The target is a FecR domain-containing protein from bacteria of the family Sphingomonadaceae, and the sequence used here may represent just one of its domains. The binder is a nanobody, numbered sequentially along its chain rather than by an antibody convention.

Target sequence: MLSFDQAKLADVAAEFNRYNDHKLVIADSNAAAIRIGGTFQASNVQVFARLLRDAYGLRIDRMGDEVTISS

Starting nanobody: QVQLVESGGGLVQTGDSLRLSCAASGRTSSDYAMGWFRQAPGKERELVAAILSSSGNPYYADFAKGRFTISRDNAKNMLYLRMSSLKPEDTAVYYCAAIPRDAVTLVPDSVDYWGQGTQVTVSS

Co-folded model of the target and the binder:
């Protein structure tokens, strides 16, 4: 389980990348600075990516083993 | 050390196409994703496109989608950016960039090596 209290998305992505084969990559500064709070399963990056799309309106591009996030 | 040298910039008109080249020298190992950034006067550098290291698939910023094509020739150690349907808003200095393979962000602070840049000017 990963818990965050208003952490920058860039830092949140780095933590998920320690536990997942599909790596998160943040493609712009606006997305990198978004603050994230909550508790997530460390190994379930797909649920987290869906939250980013649905709640934050971010674009999620899956390219093989990389998931690119942009605003 | 990696050295990057851009070329192919110039003055063009709205609607024109242009191909930028980036010659890499030194060891361009698998340790680096390669990309293009641009900086318009008075603005911060922004990502245009990158070739992501694991898949070789391109990523494009929204303004570049459908107009720009990034490609890489490993045999020649060259990175290219074909720009079509150019607009005055594309006027900027364009920089070739080497980004660590394990970088989490594709922002200027993540770049290990920059080229000196090539000016692209698009007149109306």
């Amino acid at each position: 389980m990963l818990s965050f209290d208003q952490a920058k998305l860039a830092d949140v992505a780095a933590e998920f990348n320690r536990y997942n084969d599909h790596k998160l990559v943040i493609a712009d500064s606006n997305a990198a600075a978004i603050r994230i709070g909550g508790t997530f399963q460390a190994s379930n990056v797909q649920v987290f990516a869906r939250l980013l799309r649905d709640a934050y309106g971010l674009r999620i591009d899956r390219m093989g083993d990389e998931v690119t996030i942009s605003s | 050390q990696v050295q990057l040298v851009e070329s192919g910039g110039g003055l063009v008109q709205t609607g024109d196409s242009l191909r930028l080249s980036c010659a890499a020298s030194g060891r361009t190992s698998s340790d680096y994703a390669m990309g293009w950034f641009r900086q318009a006067p008075g603005k911060e550098r922004e990502l245009v496109a990158a070739i992501l290291s694991s898949s070789g698939n391109p990523y494009y910023a929204d303004f570049a989608k459908g107009r720009f094509t990034i490609s890489r020739d490993n045999a020649k150690n060259m990175l290219y950016l074909r720009m079509s349907s150019l607009k005055p808003e594309d006027t900027a200095v364009y920089y070739c960039a080497a980004i660590p393979r394990d970088a989490v962000t594709l922002v200027p602070d993540s770049v290990d090596y920059w080229g000196q840049g090539t000016q692209v000017t698009v007149s109306s």

The site on the target comprises a strand running from Lys23 to Ile26, the Ala27–Asp28 loop, helical residues including Ala13, Ala14 and Ser29, and a hairpin from Arg59 to Ser70. The nanobody's CDR3 loop pairs with the backbone of target Ile26, while CDR2 lies against the hairpin.

Each design makes one or more substitutions in the template, meaning the best nanobody so far, and is compared with it. All structures and changes in binding described here come from computation, not from measurement.

## Design 1: T105Y

Thr105, in CDR3, packs against target Ile26. With tyrosine in its place, the design ranks worse, and the starting nanobody remains the template. No reliable binding pose emerges. Both neighboring residues hydrogen-bond to the target backbone, so a large ring here may disturb that close pairing.

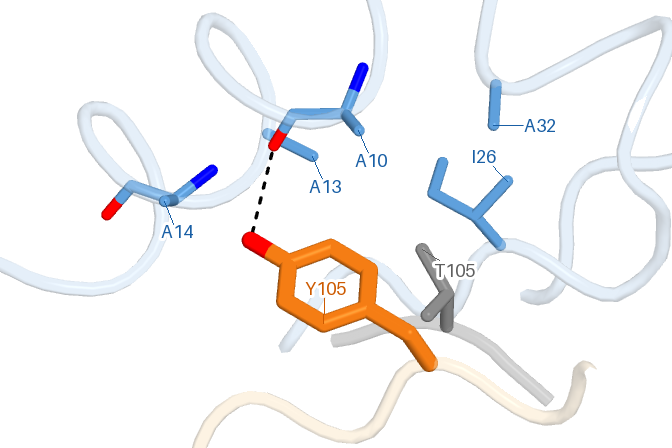
T105Y near target Ala13, Ala14 and Ile26, with the old side chain gray, the new one orange and target residues blue. Here and below, any dashes link polar atoms that lie close in one sampled model; the text follows the consensus of the predictions, so the two can differ.

## Design 2: P58Y

Pro58 of CDR2, which only grazes target Met63, becomes tyrosine. Predicted binding is essentially unchanged, so proline stays. The tyrosine packs on Met63, and binder Asn57 gains a hydrogen bond to target Glu66. These gains may be offset by the loss of proline's backbone rigidity.

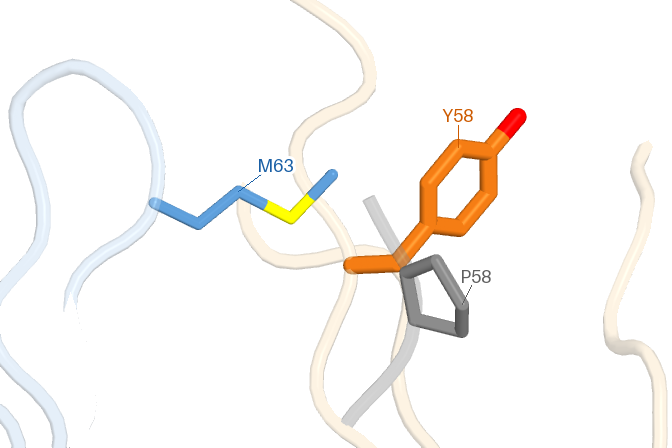
P58Y beside target Met63.

## Design 3: V107L

Val107 of CDR3 rests against target Asp28 and is replaced by leucine. Predicted affinity rises, and this design becomes the template. Leu107 keeps the Asp28 contact and also reaches target Ser29. Its extra carbon probably lets it cover more of the surface where the loop enters a helix.

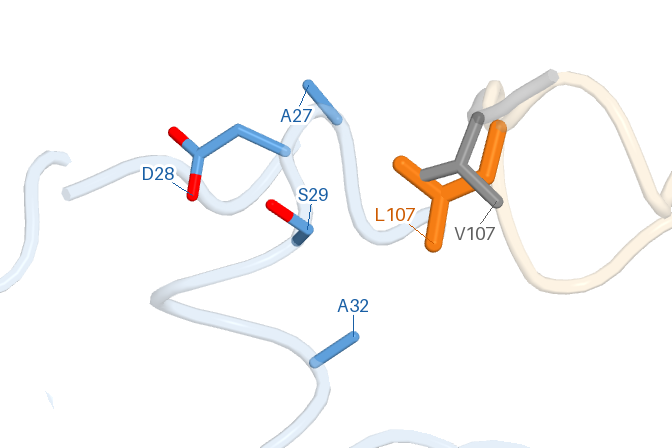
V107L with target Ala27, Asp28, Ser29 and Ala32.

## Design 4: P58F and L106M

Pro58, at the fringe of target Met63, becomes phenylalanine, and Leu106 becomes methionine. Leu106 packs on target Val25 and Ala27 and forms a backbone hydrogen bond with Ile26. The pair ranks far lower and is discarded. The complex cannot be modelled with confidence, and blame cannot be assigned, although the tolerance of tyrosine at 58 makes L106M the likelier cause.

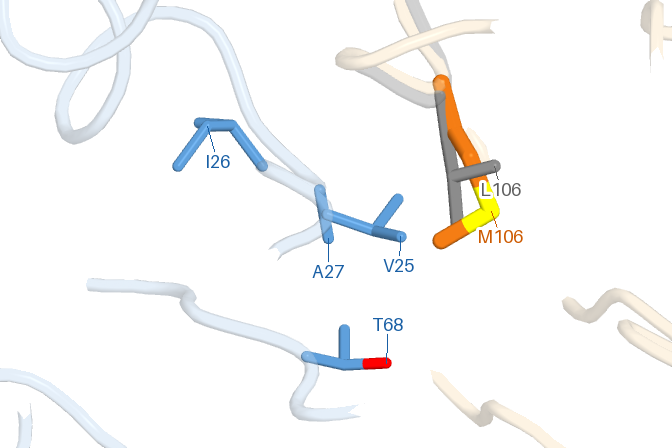
L106M with target Val25, Ile26, Ala27 and Thr68.

## Design 5: S55Y and Y59R

In CDR2, Ser55 has no persistent contact with the target, whereas Tyr59 lies against target Ala27 and Thr68. Changing them to tyrosine and arginine, respectively, is predicted to impair binding severely, and neither is kept. No dependable pose is found. Added bulk at 55, loss of the ring at 59, or both could be responsible.

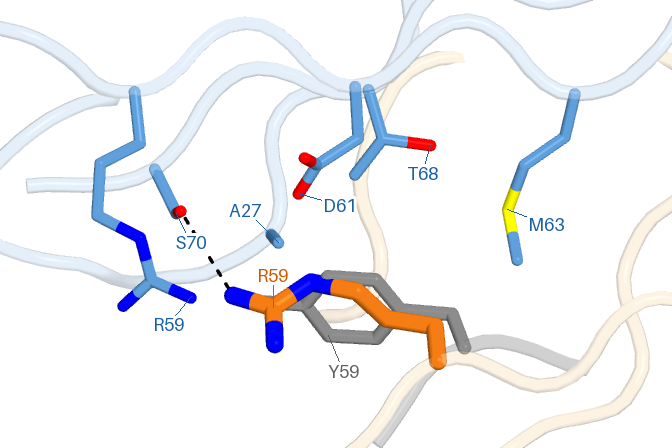
Y59R with target Ala27, Arg59, Asp61, Thr68 and Ser70.

## Design 6: L106F

Leu106, seated on target Val25 and Ala27, is now changed alone, to phenylalanine. Predicted affinity falls sharply, and leucine is retained. The nanobody's placement becomes uncertain. Both residues are hydrophobic, so shape is the likely problem: a rigid ring may not fit while the backbone stays paired with target Ile26.

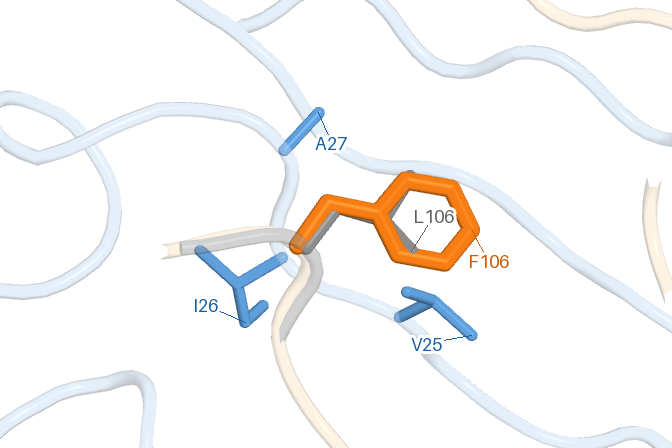
L106F with target Val25, Ile26 and Ala27.

## Design 7: L107M

Leu107 covers target Asp28 and Ser29, and methionine offers similar volume in an unbranched chain. The design ranks much worse and is set aside. It yields no trustworthy pose to inspect, but the more flexible methionine may fail to reproduce the compact fit of leucine's forked tip.

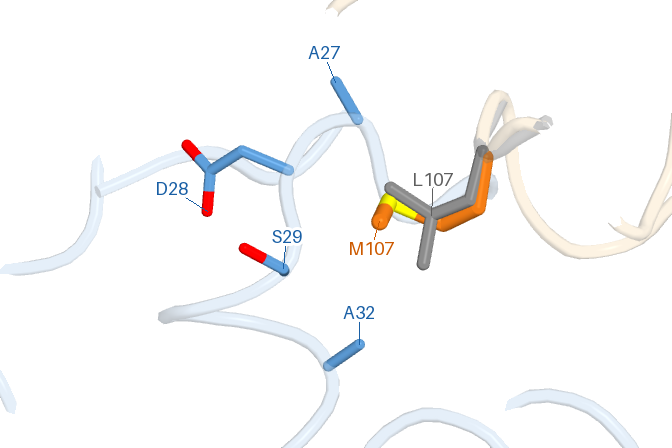
L107M with target Ala27, Asp28, Ser29 and Ala32.

## Design 8: L107I

The same leucine, on target Asp28 and Ser29, is exchanged for its isomer isoleucine. Predicted binding is reduced, so the template stands. Ile107 touches Asp28 but not Ser29, and binder Leu106 loses target Ala27. A hydrogen bond from binder Tyr59 to target Ser70 and a salt bridge from binder Lys65 to target Asp61 do not compensate. Like valine, isoleucine branches next to the backbone, which seems to suit this spot less well.

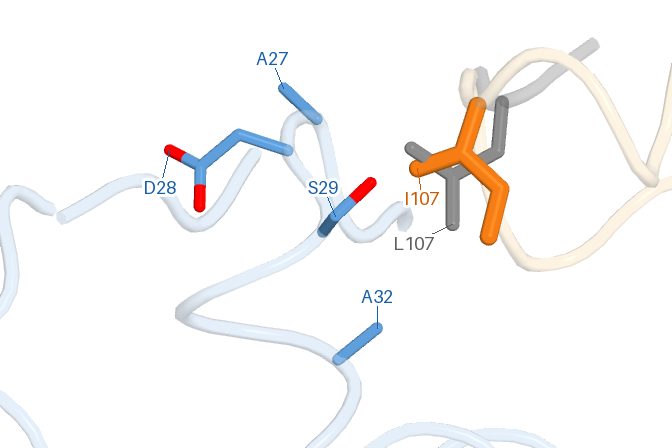
L107I with target Ala27, Asp28, Ser29 and Ala32.

## Design 9: S54G and L107S

Ser54 of CDR2, in marginal contact with target Asp65, becomes glycine, while Leu107, on target Asp28 and Ser29, becomes serine. Together they cause a large fall in predicted affinity and are dropped. The model settles on no convincing arrangement. Losing leucine's nonpolar surface would fit the other results at 107, but glycine may also loosen CDR2.

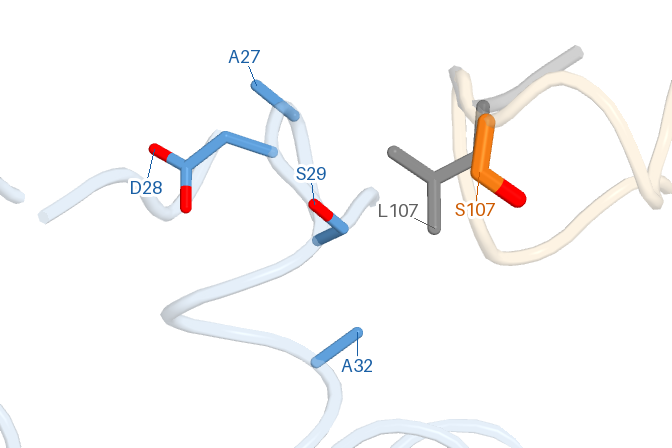
L107S with target Ala27, Asp28, Ser29 and Ala32.

## Design 10: P58I

Isoleucine replaces Pro58, which scarcely meets target Met63. This design ranks lower, and proline is kept. Ile58 makes no more contact than proline, although binder Asn57 gains hydrogen bonds to target Glu66 and the Met63 backbone. Isoleucine perhaps gives up proline's rigidity without the packing that tyrosine supplies in return.

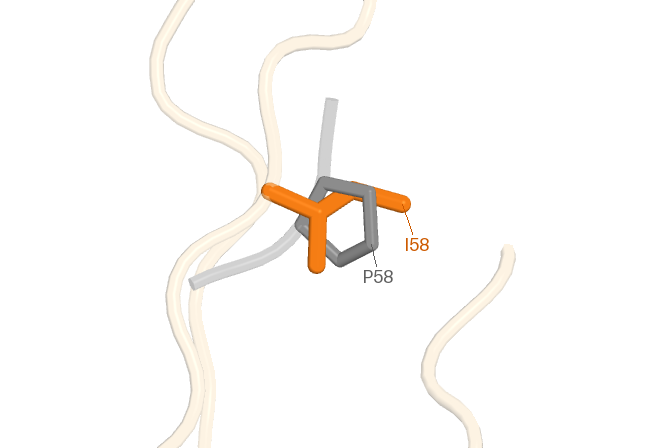
P58I, with no target residue near enough to be drawn.

## Design 11: V104L

Val104 of CDR3 sits against target Ala10, Ala13 and Ala14, with its backbone hydrogen-bonded to Ile26. Lengthening it to leucine is predicted to impair binding greatly, and valine stays. No pose can be assigned with confidence. The space against the helix probably accommodates valine closely, so a longer side chain could push the paired backbones apart.

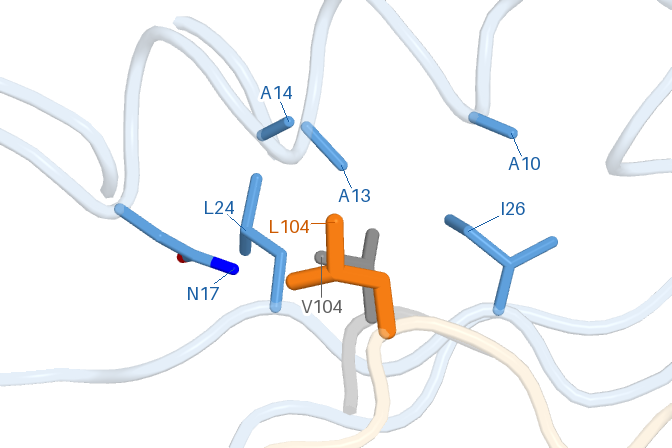
V104L with target Ala10, Ala13, Ala14, Asn17, Leu24 and Ile26.

## Design 12: S54R

Ser54, which just brushes target Asp65, becomes arginine. Predicted binding is improved, and the substitution joins V107L in the template. Arg54 packs on target Lys23 and Glu66, and the backbones of binder residues 54 and 55 both hydrogen-bond to Glu66. The long side chain apparently adds packing and helps seat the loop. Its positive charge may also suit the acidic hairpin tip, though no salt bridge appears.

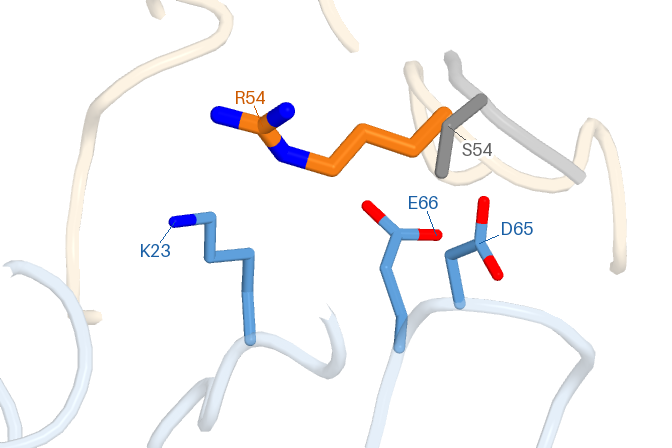
S54R with target Lys23, Asp65 and Glu66.

## Design 13: N57F and D112A

Asn57 of CDR2, which packs on target Met63, becomes phenylalanine. Asp112 of CDR3, which has no lasting target contact, becomes alanine. The design ranks higher, and both substitutions enter the template. Phe57 lies on Met63, while Ala112 stays clear of the target. An aromatic ring is a good partner for methionine, but removing a negative charge could help indirectly, and the two effects are not separated.

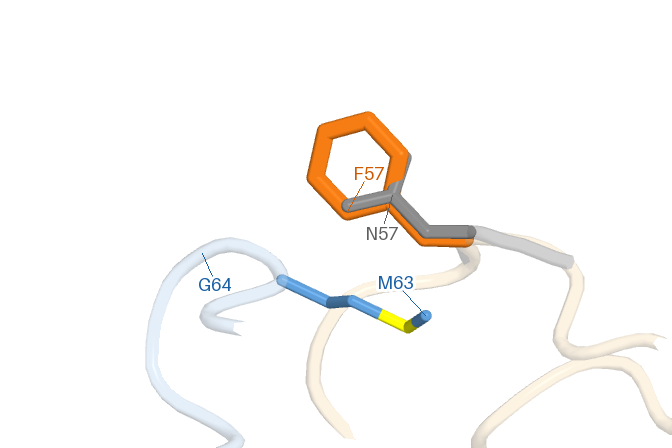
N57F with target Met63 and Gly64.

## Design 14: S55R

In the current template, Ser55 hydrogen-bonds to target Glu66 and to the backbone of Met63. With arginine here, predicted affinity falls, so serine remains. Arg55 makes no stable contact, binder Arg54 loses target Lys23 and Glu66, and binder Leu52 loses Met63. A small hydroxyl-bearing residue seems to hold this turn against the target, supporting its neighbors as well.

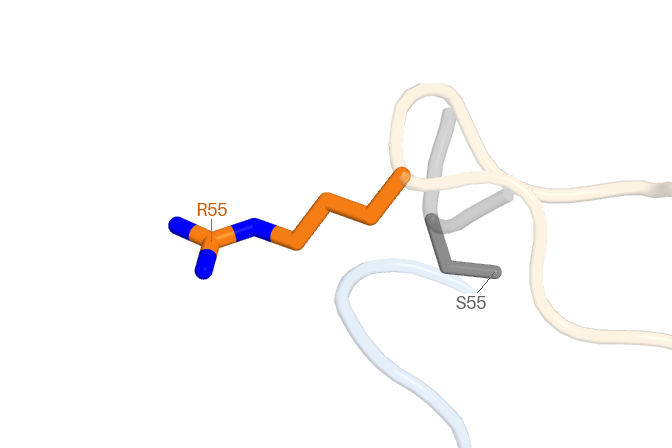
S55R, with the old binder laid onto the new pose and no target residue close enough to be drawn.

## Design 15: R54K and Y59L

Arg54, against target Lys23 and Glu66, becomes lysine, and Tyr59, against target Ala27 and Thr68, becomes leucine. Predicted binding is greatly reduced, and the template is unchanged. Lys54 preserves the packing and adds a hydrogen bond to the backbone of target Asp21, whereas Leu59 only skims Ala27, Met63 and Thr68. This points toward the missing ring, without isolating it as the cause.

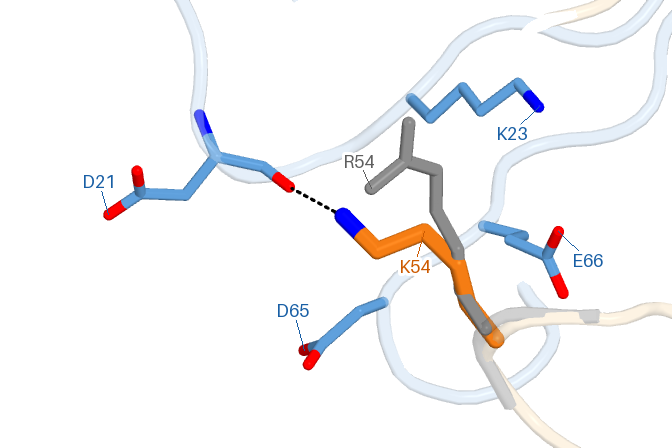
R54K with target Asp21, Lys23, Asp65 and Glu66.

## Design 16: Y59R

Tyr59, bridging target Ala27 and Thr68, is changed to arginine, this time alone. The design ranks far worse and is not adopted. Arg59 of the binder keeps Thr68 and forms a salt bridge with target Asp61, but leaves Ala27. Binder Leu52 and Ser55 also lose contacts with target Met63. An exposed ion pair appears to be a poor substitute for the ring's broad packing.

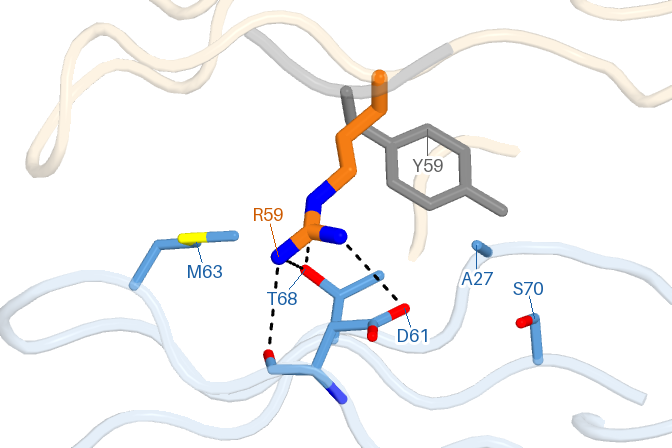
Y59R with target Ala27, Asp61, Met63, Thr68 and Ser70.

## Design 17: Y59T

Threonine now replaces Tyr59 over target Ala27 and Thr68, retaining a hydroxyl on a much shorter side chain. This is predicted to impair binding, and tyrosine stays. Thr59 hardly reaches Thr68 and misses Ala27, although binder Ser55 gains packing on target Met63. As with arginine and leucine, the likely shortcoming is failure to cover both Ala27 and Thr68.

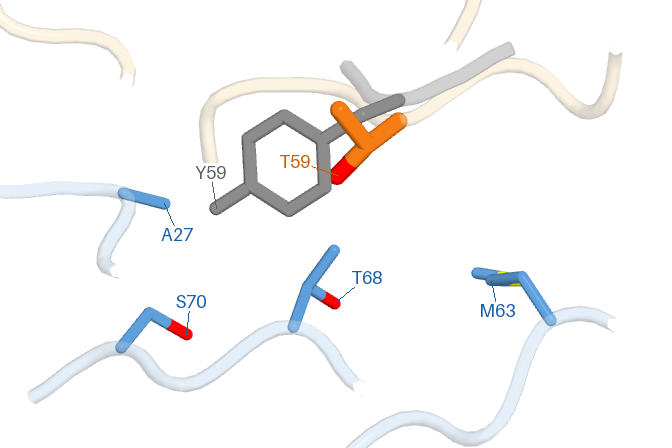
Y59T with target Ala27, Met63, Thr68 and Ser70.

## Design 18: L52M

Leu52 of CDR2, which packs on target Met63 and Glu66, becomes methionine. The design ranks about level with the template, which is retained. Met52 keeps Glu66 and trades Met63 for target Val25, while binder Ser55 picks up packing on Met63. One nonpolar contact seems to replace another of similar value.

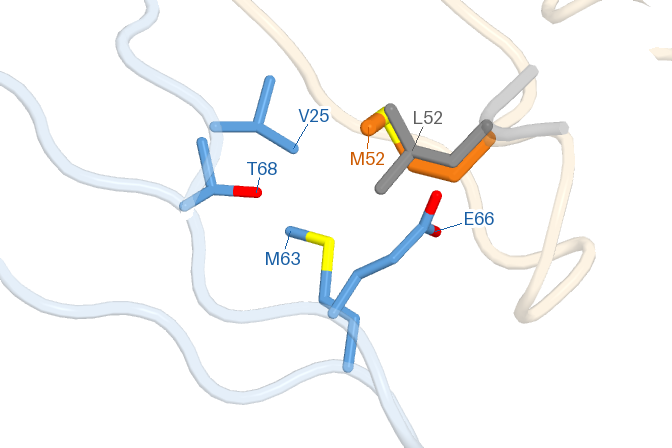
L52M with target Val25, Met63, Glu66 and Thr68.

## The resulting nanobody

The best design is design 13, which carries S54R, N57F, V107L and D112A. It ranks far better than the starting nanobody, and its interface is predicted with moderate confidence.

Final sequence: QVQLVESGGGLVQTGDSLRLSCAASGRTSSDYAMGWFRQAPGKERELVAAILSRSGFPYYADFAKGRFTISRDNAKNMLYLRMSSLKPEDTAVYYCAAIPRDAVTLLPDSVAYWGQGTQVTVSS

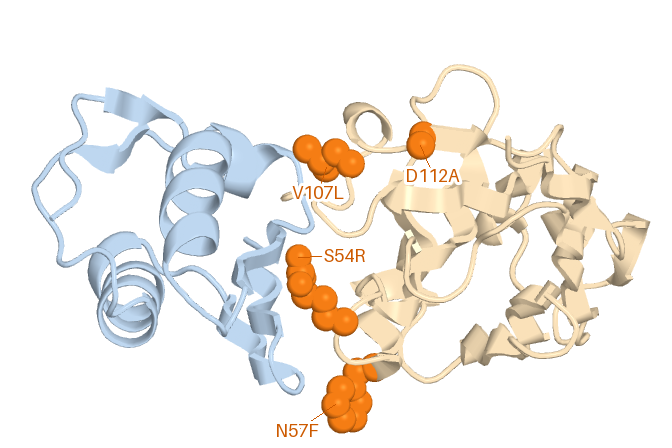
The whole final complex, with the target pale blue, the binder pale orange and side chains that differ from the start as orange spheres.

## What the target favors

The predictions favor a closely fitted CDR3 whose residues 104 and 106 pair with the backbone of target Ile26. The preferred side chains are valine at 104 against the helical alanines, threonine at 105, leucine at 106 on Val25 and Ala27, and leucine at 107 across Asp28 and Ser29. Larger residues at 104 to 106 are best avoided, and even similar ones at 107 rank lower.

In CDR2, the predictions favor tyrosine at 59 over target Ala27 and Thr68, serine at 55 to hydrogen-bond with the hairpin, and arginine at 54 along Lys23 and Glu66. Phenylalanine at 57, against target Met63, is supported only in combination with alanine at 112. Position 52 accepts leucine or methionine, and position 58 accepts proline or tyrosine in preference to isoleucine. Arginine at 55 or 59 is disfavored, and at this site a new salt bridge or hydrogen bond is not predicted to make up for lost packing.